Q: What is the target?

A: It is a bacterial DUF5615 domain-containing protein, possibly a single domain of it, and the design is a 65-residue minibinder.

Target: MTERYLANENFPGEMVRQLRNQGNDVLYAAESLVGSSDQAILDTALSQDRVVLTFDRDFGELVFRHRTPPASGIVLFRPGALSPNALLSFLQDFFASNPTVRNFFTVASPGQFRQVSLSDRRDAPL

Starting binder: KKKKKKKKKRKLKKKEFKKIYKKAKNKPKTFFKFIDLLEKNGVTEDEMKEFFDEVFDVFAELQNQ

Q: Where is the site?

A: The binder's second and third helices face a target helix around F64, the loop after it, and strands carrying F105 and V116. All structures and outcomes here are computed predictions rather than measurements.

Q: What do the binder mutations T30R+F32G do to target engagement?

A: Engagement is predicted to weaken, so the starting design remains the current lead. Binder F32 lies against target V63, H66 through P69 and L118, while loop residue T30 grazes S117 through D120. The variant has no reliable placement. Glycine removes the aromatic ring, but either mutation could be responsible.

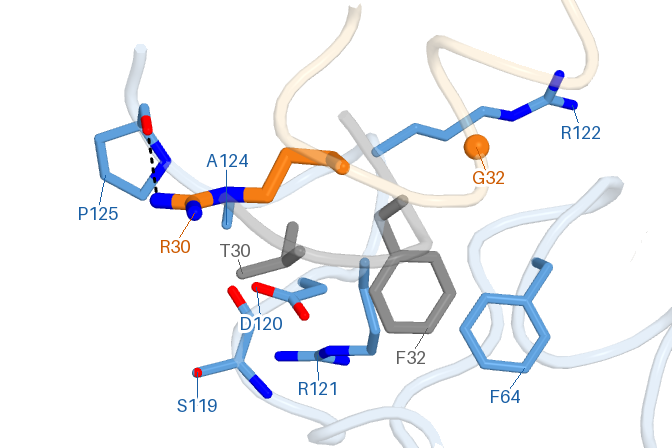
T30R+F32G near target F64, S119 and D120, with old side chains gray, new ones orange and target residues blue. The close-ups each come from a single predicted structure, whose polar contacts are dashed; the text follows the consensus of the predictions, so the two can differ.

Q: Does F31L+D53F give better affinity than the current lead?

A: Yes, predicted affinity improves, and both mutations are kept. In helix 2, L31 trades phenylalanine's contacts with target V63 and F64 for F105, retaining V116 and a backbone hydrogen bond to S117. In helix 3, F53 replaces a salt bridge to target R78 with packing against R57, L76 and R78. Broader nonpolar contact may help, though neither mutation is tested alone.

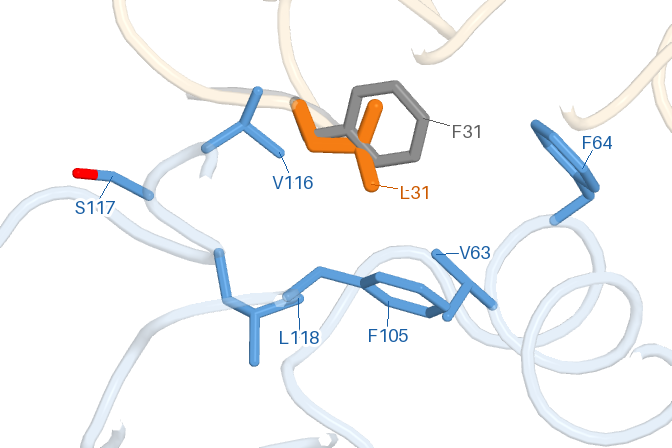
F31L among target V63, F64, F105, V116 and S117.

Q: Does D36P loosen the binder's hold?

A: Yes, the predicted hold is far weaker, and the mutation is dropped. Binder D36 forms a salt bridge with target R67; with proline, no dependable complex emerges. Proline lacks a backbone amide hydrogen and may disrupt helix 2.

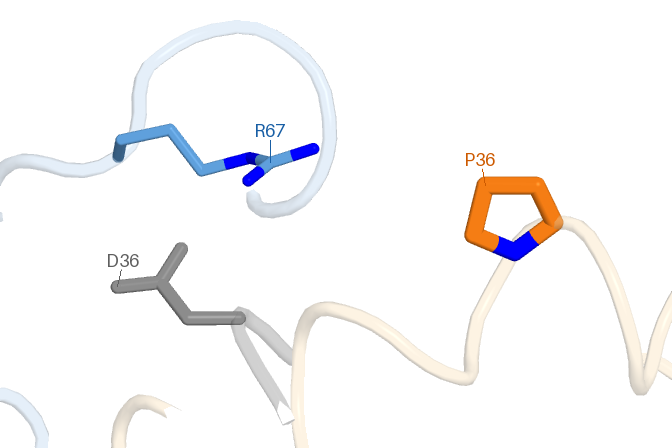
D36P, overlaid on the earlier design's pose, beside target R67.

Q: How does E39Q affect engagement?

A: Probably very little, and it is not adopted. Binder position 39 exchanges its salt bridge to target R67 for a hydrogen bond. Binder I35 and D36 also lose R67, while F32 gains H66. Charge pairing with R67 therefore seems dispensable.

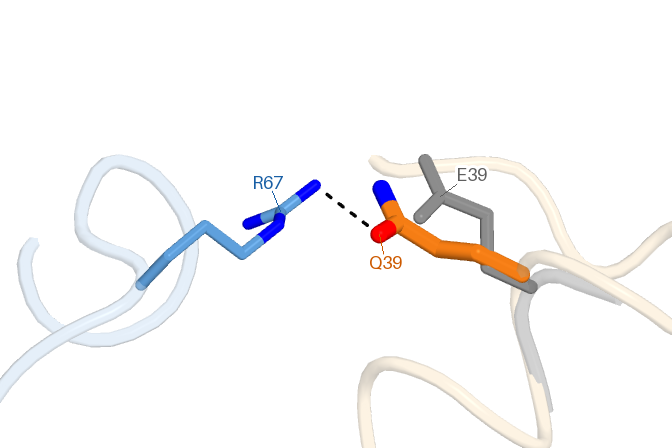
E39Q beside target R67.

Q: Is affinity higher with L31A+F51V?

A: No, predicted affinity is far poorer, so the current lead stands. Binder L31 rests on target F105 and V116, whereas F51 has no consistent target contact. The variant finds no convincing pose. Alanine may leave a gap, and valine might disturb the binder's own fold.

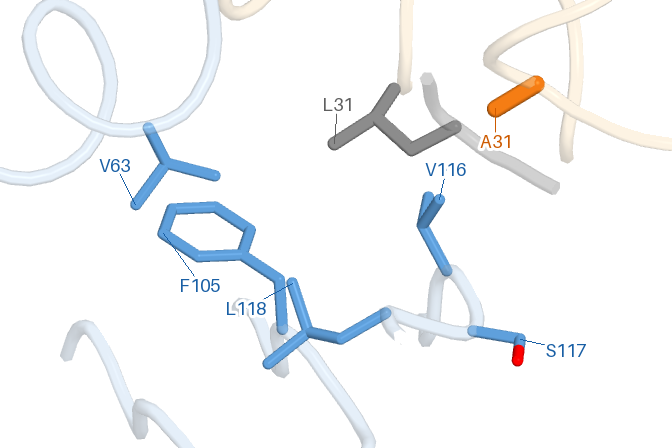
L31A near target V63, F105, V116 and L118.

Q: Does T30K reduce the hold?

A: Yes, the modelled hold weakens, and threonine stays. Binder T30 nestles against target S117 through D120, and lysine leaves the placement uncertain. Together with the earlier arginine variant, this suggests that long, positive side chains fit poorly here, despite the nearby aspartate.

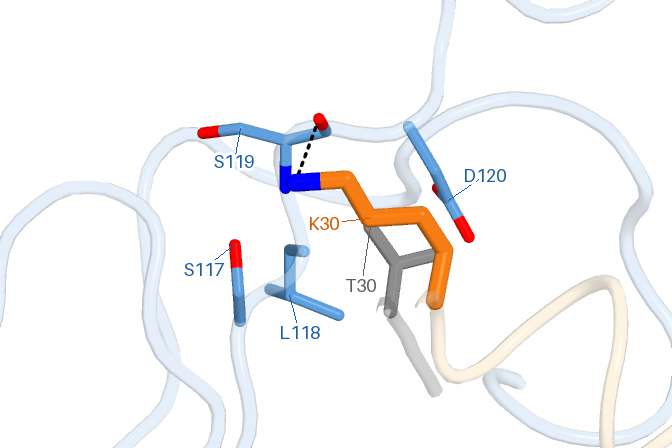
T30K beside target S117 through D120.

Q: What is the consequence of F52H?

A: Predicted engagement is much weaker, so F52 stays. This binder ring covers target G60, F64 and F105, and the histidine variant has no credible pose. A smaller, more polar ring probably suits that hydrophobic surface badly.

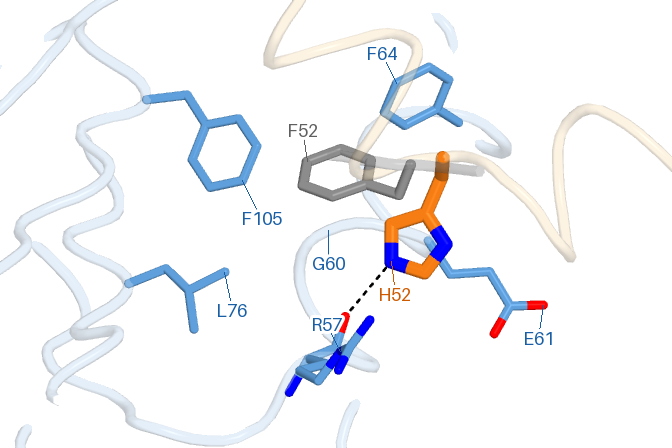
F52H among target G60, F64, L76 and F105.

Q: Does K49Y improve affinity?

A: No, predicted affinity is about equal, and the current lead is unchanged. Binder K49 touches target E61 and F64. Tyrosine keeps E61, adds a hydrogen bond to it and preserves the backbone bond to R57, but loses F64, which binder L31 picks up. These exchanges may cancel out.

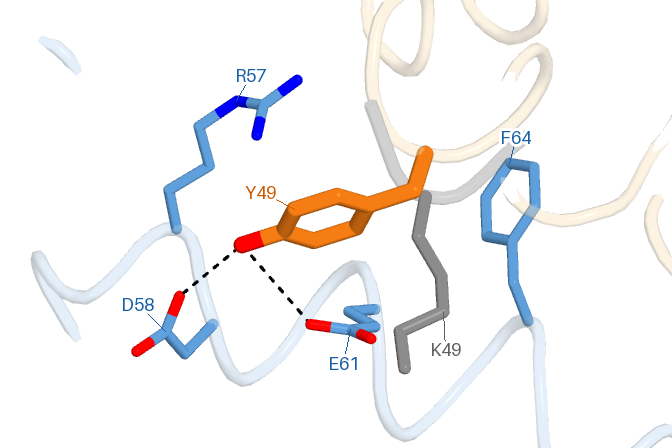
K49Y near target R57, E61 and F64.

Q: Does M48Q weaken the hold?

A: Yes, the computed hold is reduced, and the mutation is discarded. Binder M48 leans on target F64, while glutamine makes no lasting contact. Binder L31 and F32 gain F64, but L31 loses its backbone bond to S117, and T30 loses L118 and S119. Position 48 apparently needs a nonpolar side chain.

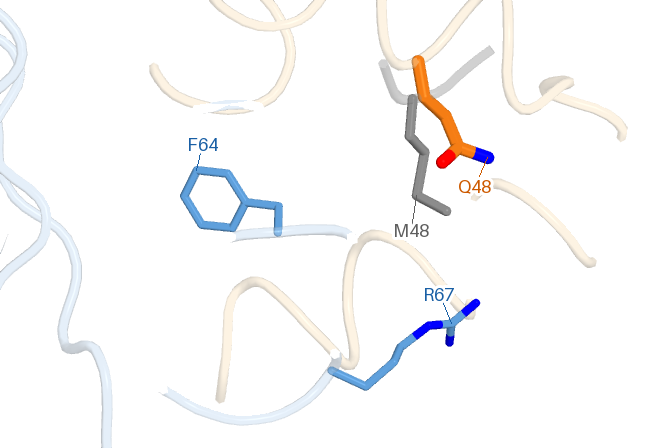
M48Q near target F64 and R67.

Q: What happens to engagement with F56I?

A: It is predicted to strengthen, and this variant becomes the current lead. Binder F56 contacts target F105, V107 and R114 through V116; isoleucine only brushes F105, V107 and V116. The contacts do not explain the gain, although a smaller residue might let the helix settle better.

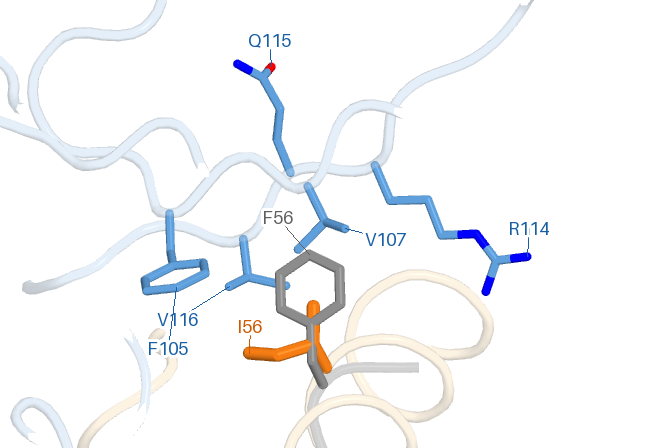
F56I facing target F105, V107 and R114 through V116.

Q: Does E50N+F59Y raise affinity?

A: No, expected affinity is poorer, and neither mutation is kept. Binder E50 has a backbone hydrogen bond to target R57, which asparagine merely grazes. Position 59 touches target V116 with either ring. The lost bond or the added hydroxyl could account for the decline.

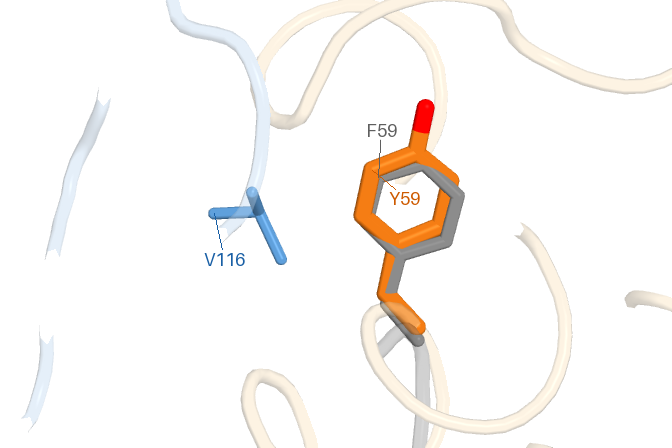
F59Y beside target V116.

Q: Is the hold diminished by D36I+K49W?

A: Yes, the predicted hold drops sharply, and both are rejected. Binder D36 pairs with target R67, and K49 lies on E61 and F64; the variant cannot be placed reliably. Branched isoleucine may destabilize helix 2, or tryptophan may be too bulky, even though tyrosine is tolerated there.

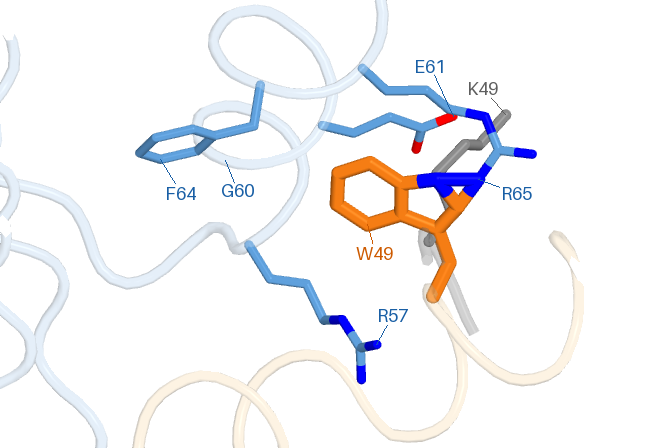
K49W near target R57, E61, F64 and R65.

Q: How does engagement respond to F51L+F59W?

A: It is predicted to be far weaker, leaving the current lead in place. Binder F51 only skims target R57, while F59 sits against V116. No trustworthy pose results. Tryptophan may crowd V116, but both variants that replace F51 fare very badly, so that ring might support the binder's fold.

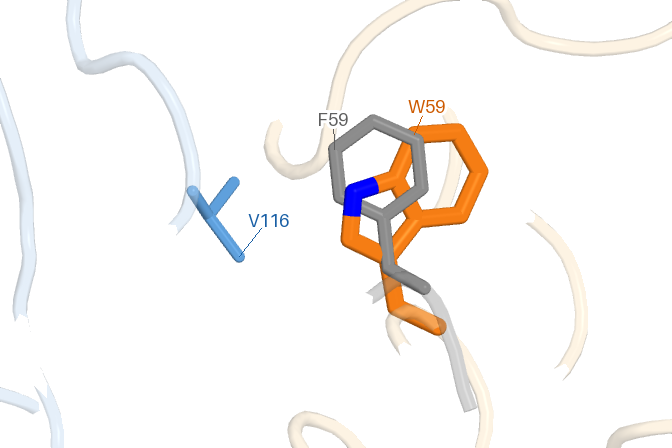
F59W beside target V116.

Q: Does E39Y+K49I give better affinity?

A: Yes, modelled affinity is better, and both carry forward. Binder Y39 gives up the salt bridge to lie along target R67 and hydrogen-bond to the backbone of F64. I49 contacts target E61 and R65, removing a positive charge near that arginine. Binder L31 gains F64 and F32 gains H66 and P70, while I35 and D36 lose R67 and F52 loses F105. Better packing and less repulsion are plausible causes, but the two mutations cannot be separated.

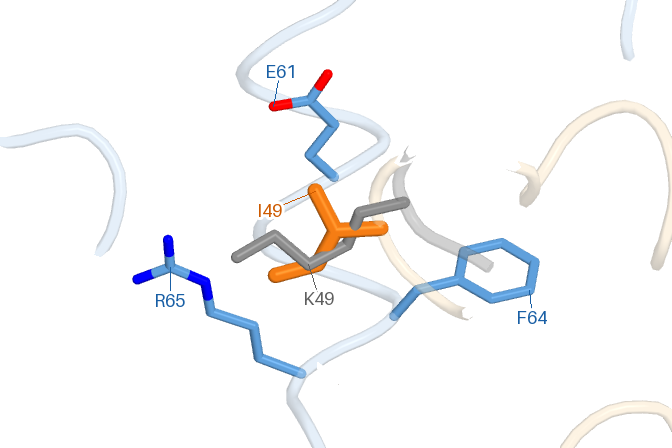
K49I among target E61, F64 and R65.

Q: Does T30F+F32Q loosen the hold?

A: Yes, the predicted hold is much weaker, so neither is retained. Binder T30 contacts target L118 through D120, and F32 nests among V63, H66 through P70 and L118. The variant has no well-defined placement. Glutamine may fill that niche poorly, and phenylalanine may be too large at position 30.

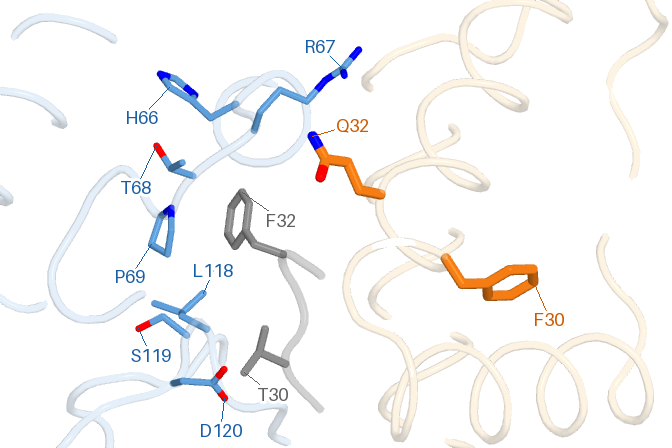
T30F+F32Q, overlaid on the earlier design's pose, near target H66 through P69 and L118 through D120.

Q: What does M48I+F59L do to engagement?

A: Predicted engagement strengthens, and both are adopted. Binder position 48 still meets target F64, and position 59 still meets V116, while binder E45 loses its salt bridge to R65. These contacts offer no clear explanation, though compact aliphatic side chains may fit more comfortably.

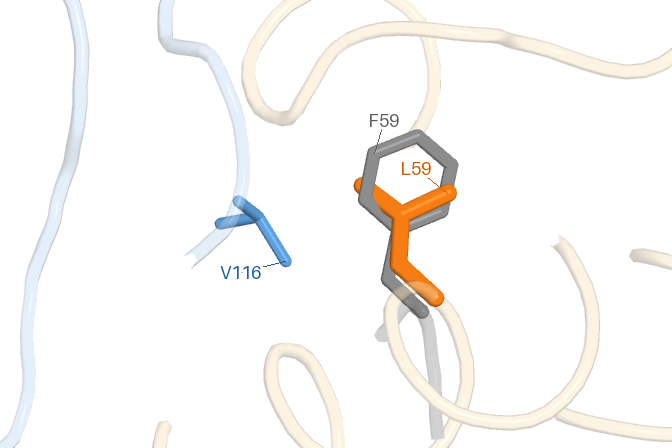
F59L beside target V116.

Q: Which design is best overall?

A: That last variant, carrying F31L+E39Y+M48I+K49I+D53F+F56I+F59L. It is predicted to bind far better than the start, with a confidently modelled interface.

Final binder: KKKKKKKKKRKLKKKEFKKIYKKAKNKPKTLFKFIDLLYKNGVTEDEIIEFFFEVIDVLAELQNQ

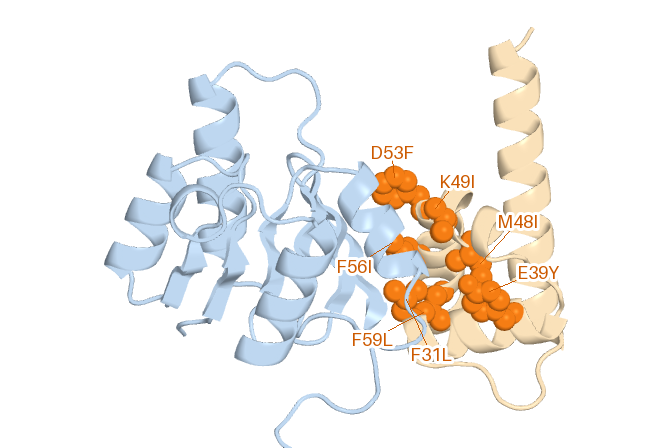
The final complex, with the target pale blue, the binder pale orange and side chains that differ from the start as orange spheres.

Q: What does this target want from a binder?

A: The predictions favor hydrophobic coverage of target F64, supplied by binder L31, I35, I48, I49, F52, V55 and I56. They favor phenylalanine at binder positions 32, 52 and 53, medium aliphatic side chains at 31, 56 and 59 facing target V116, and tyrosine at 39 along R67. Small T30 suits the target's L118 through D120 stretch, beside backbone hydrogen bonds to S117 and L118.

Salt bridges to target R65, R67 and R78 appear expendable, although those to R114 and D120 are present in the final model. The predictions argue against long or bulky residues at binder position 30, proline at 36, and polar replacements at 48 and 52. Less certainly, because the evidence comes from paired mutations, they discourage replacing F32 or F51, shrinking L31 to alanine, and putting larger rings at 59.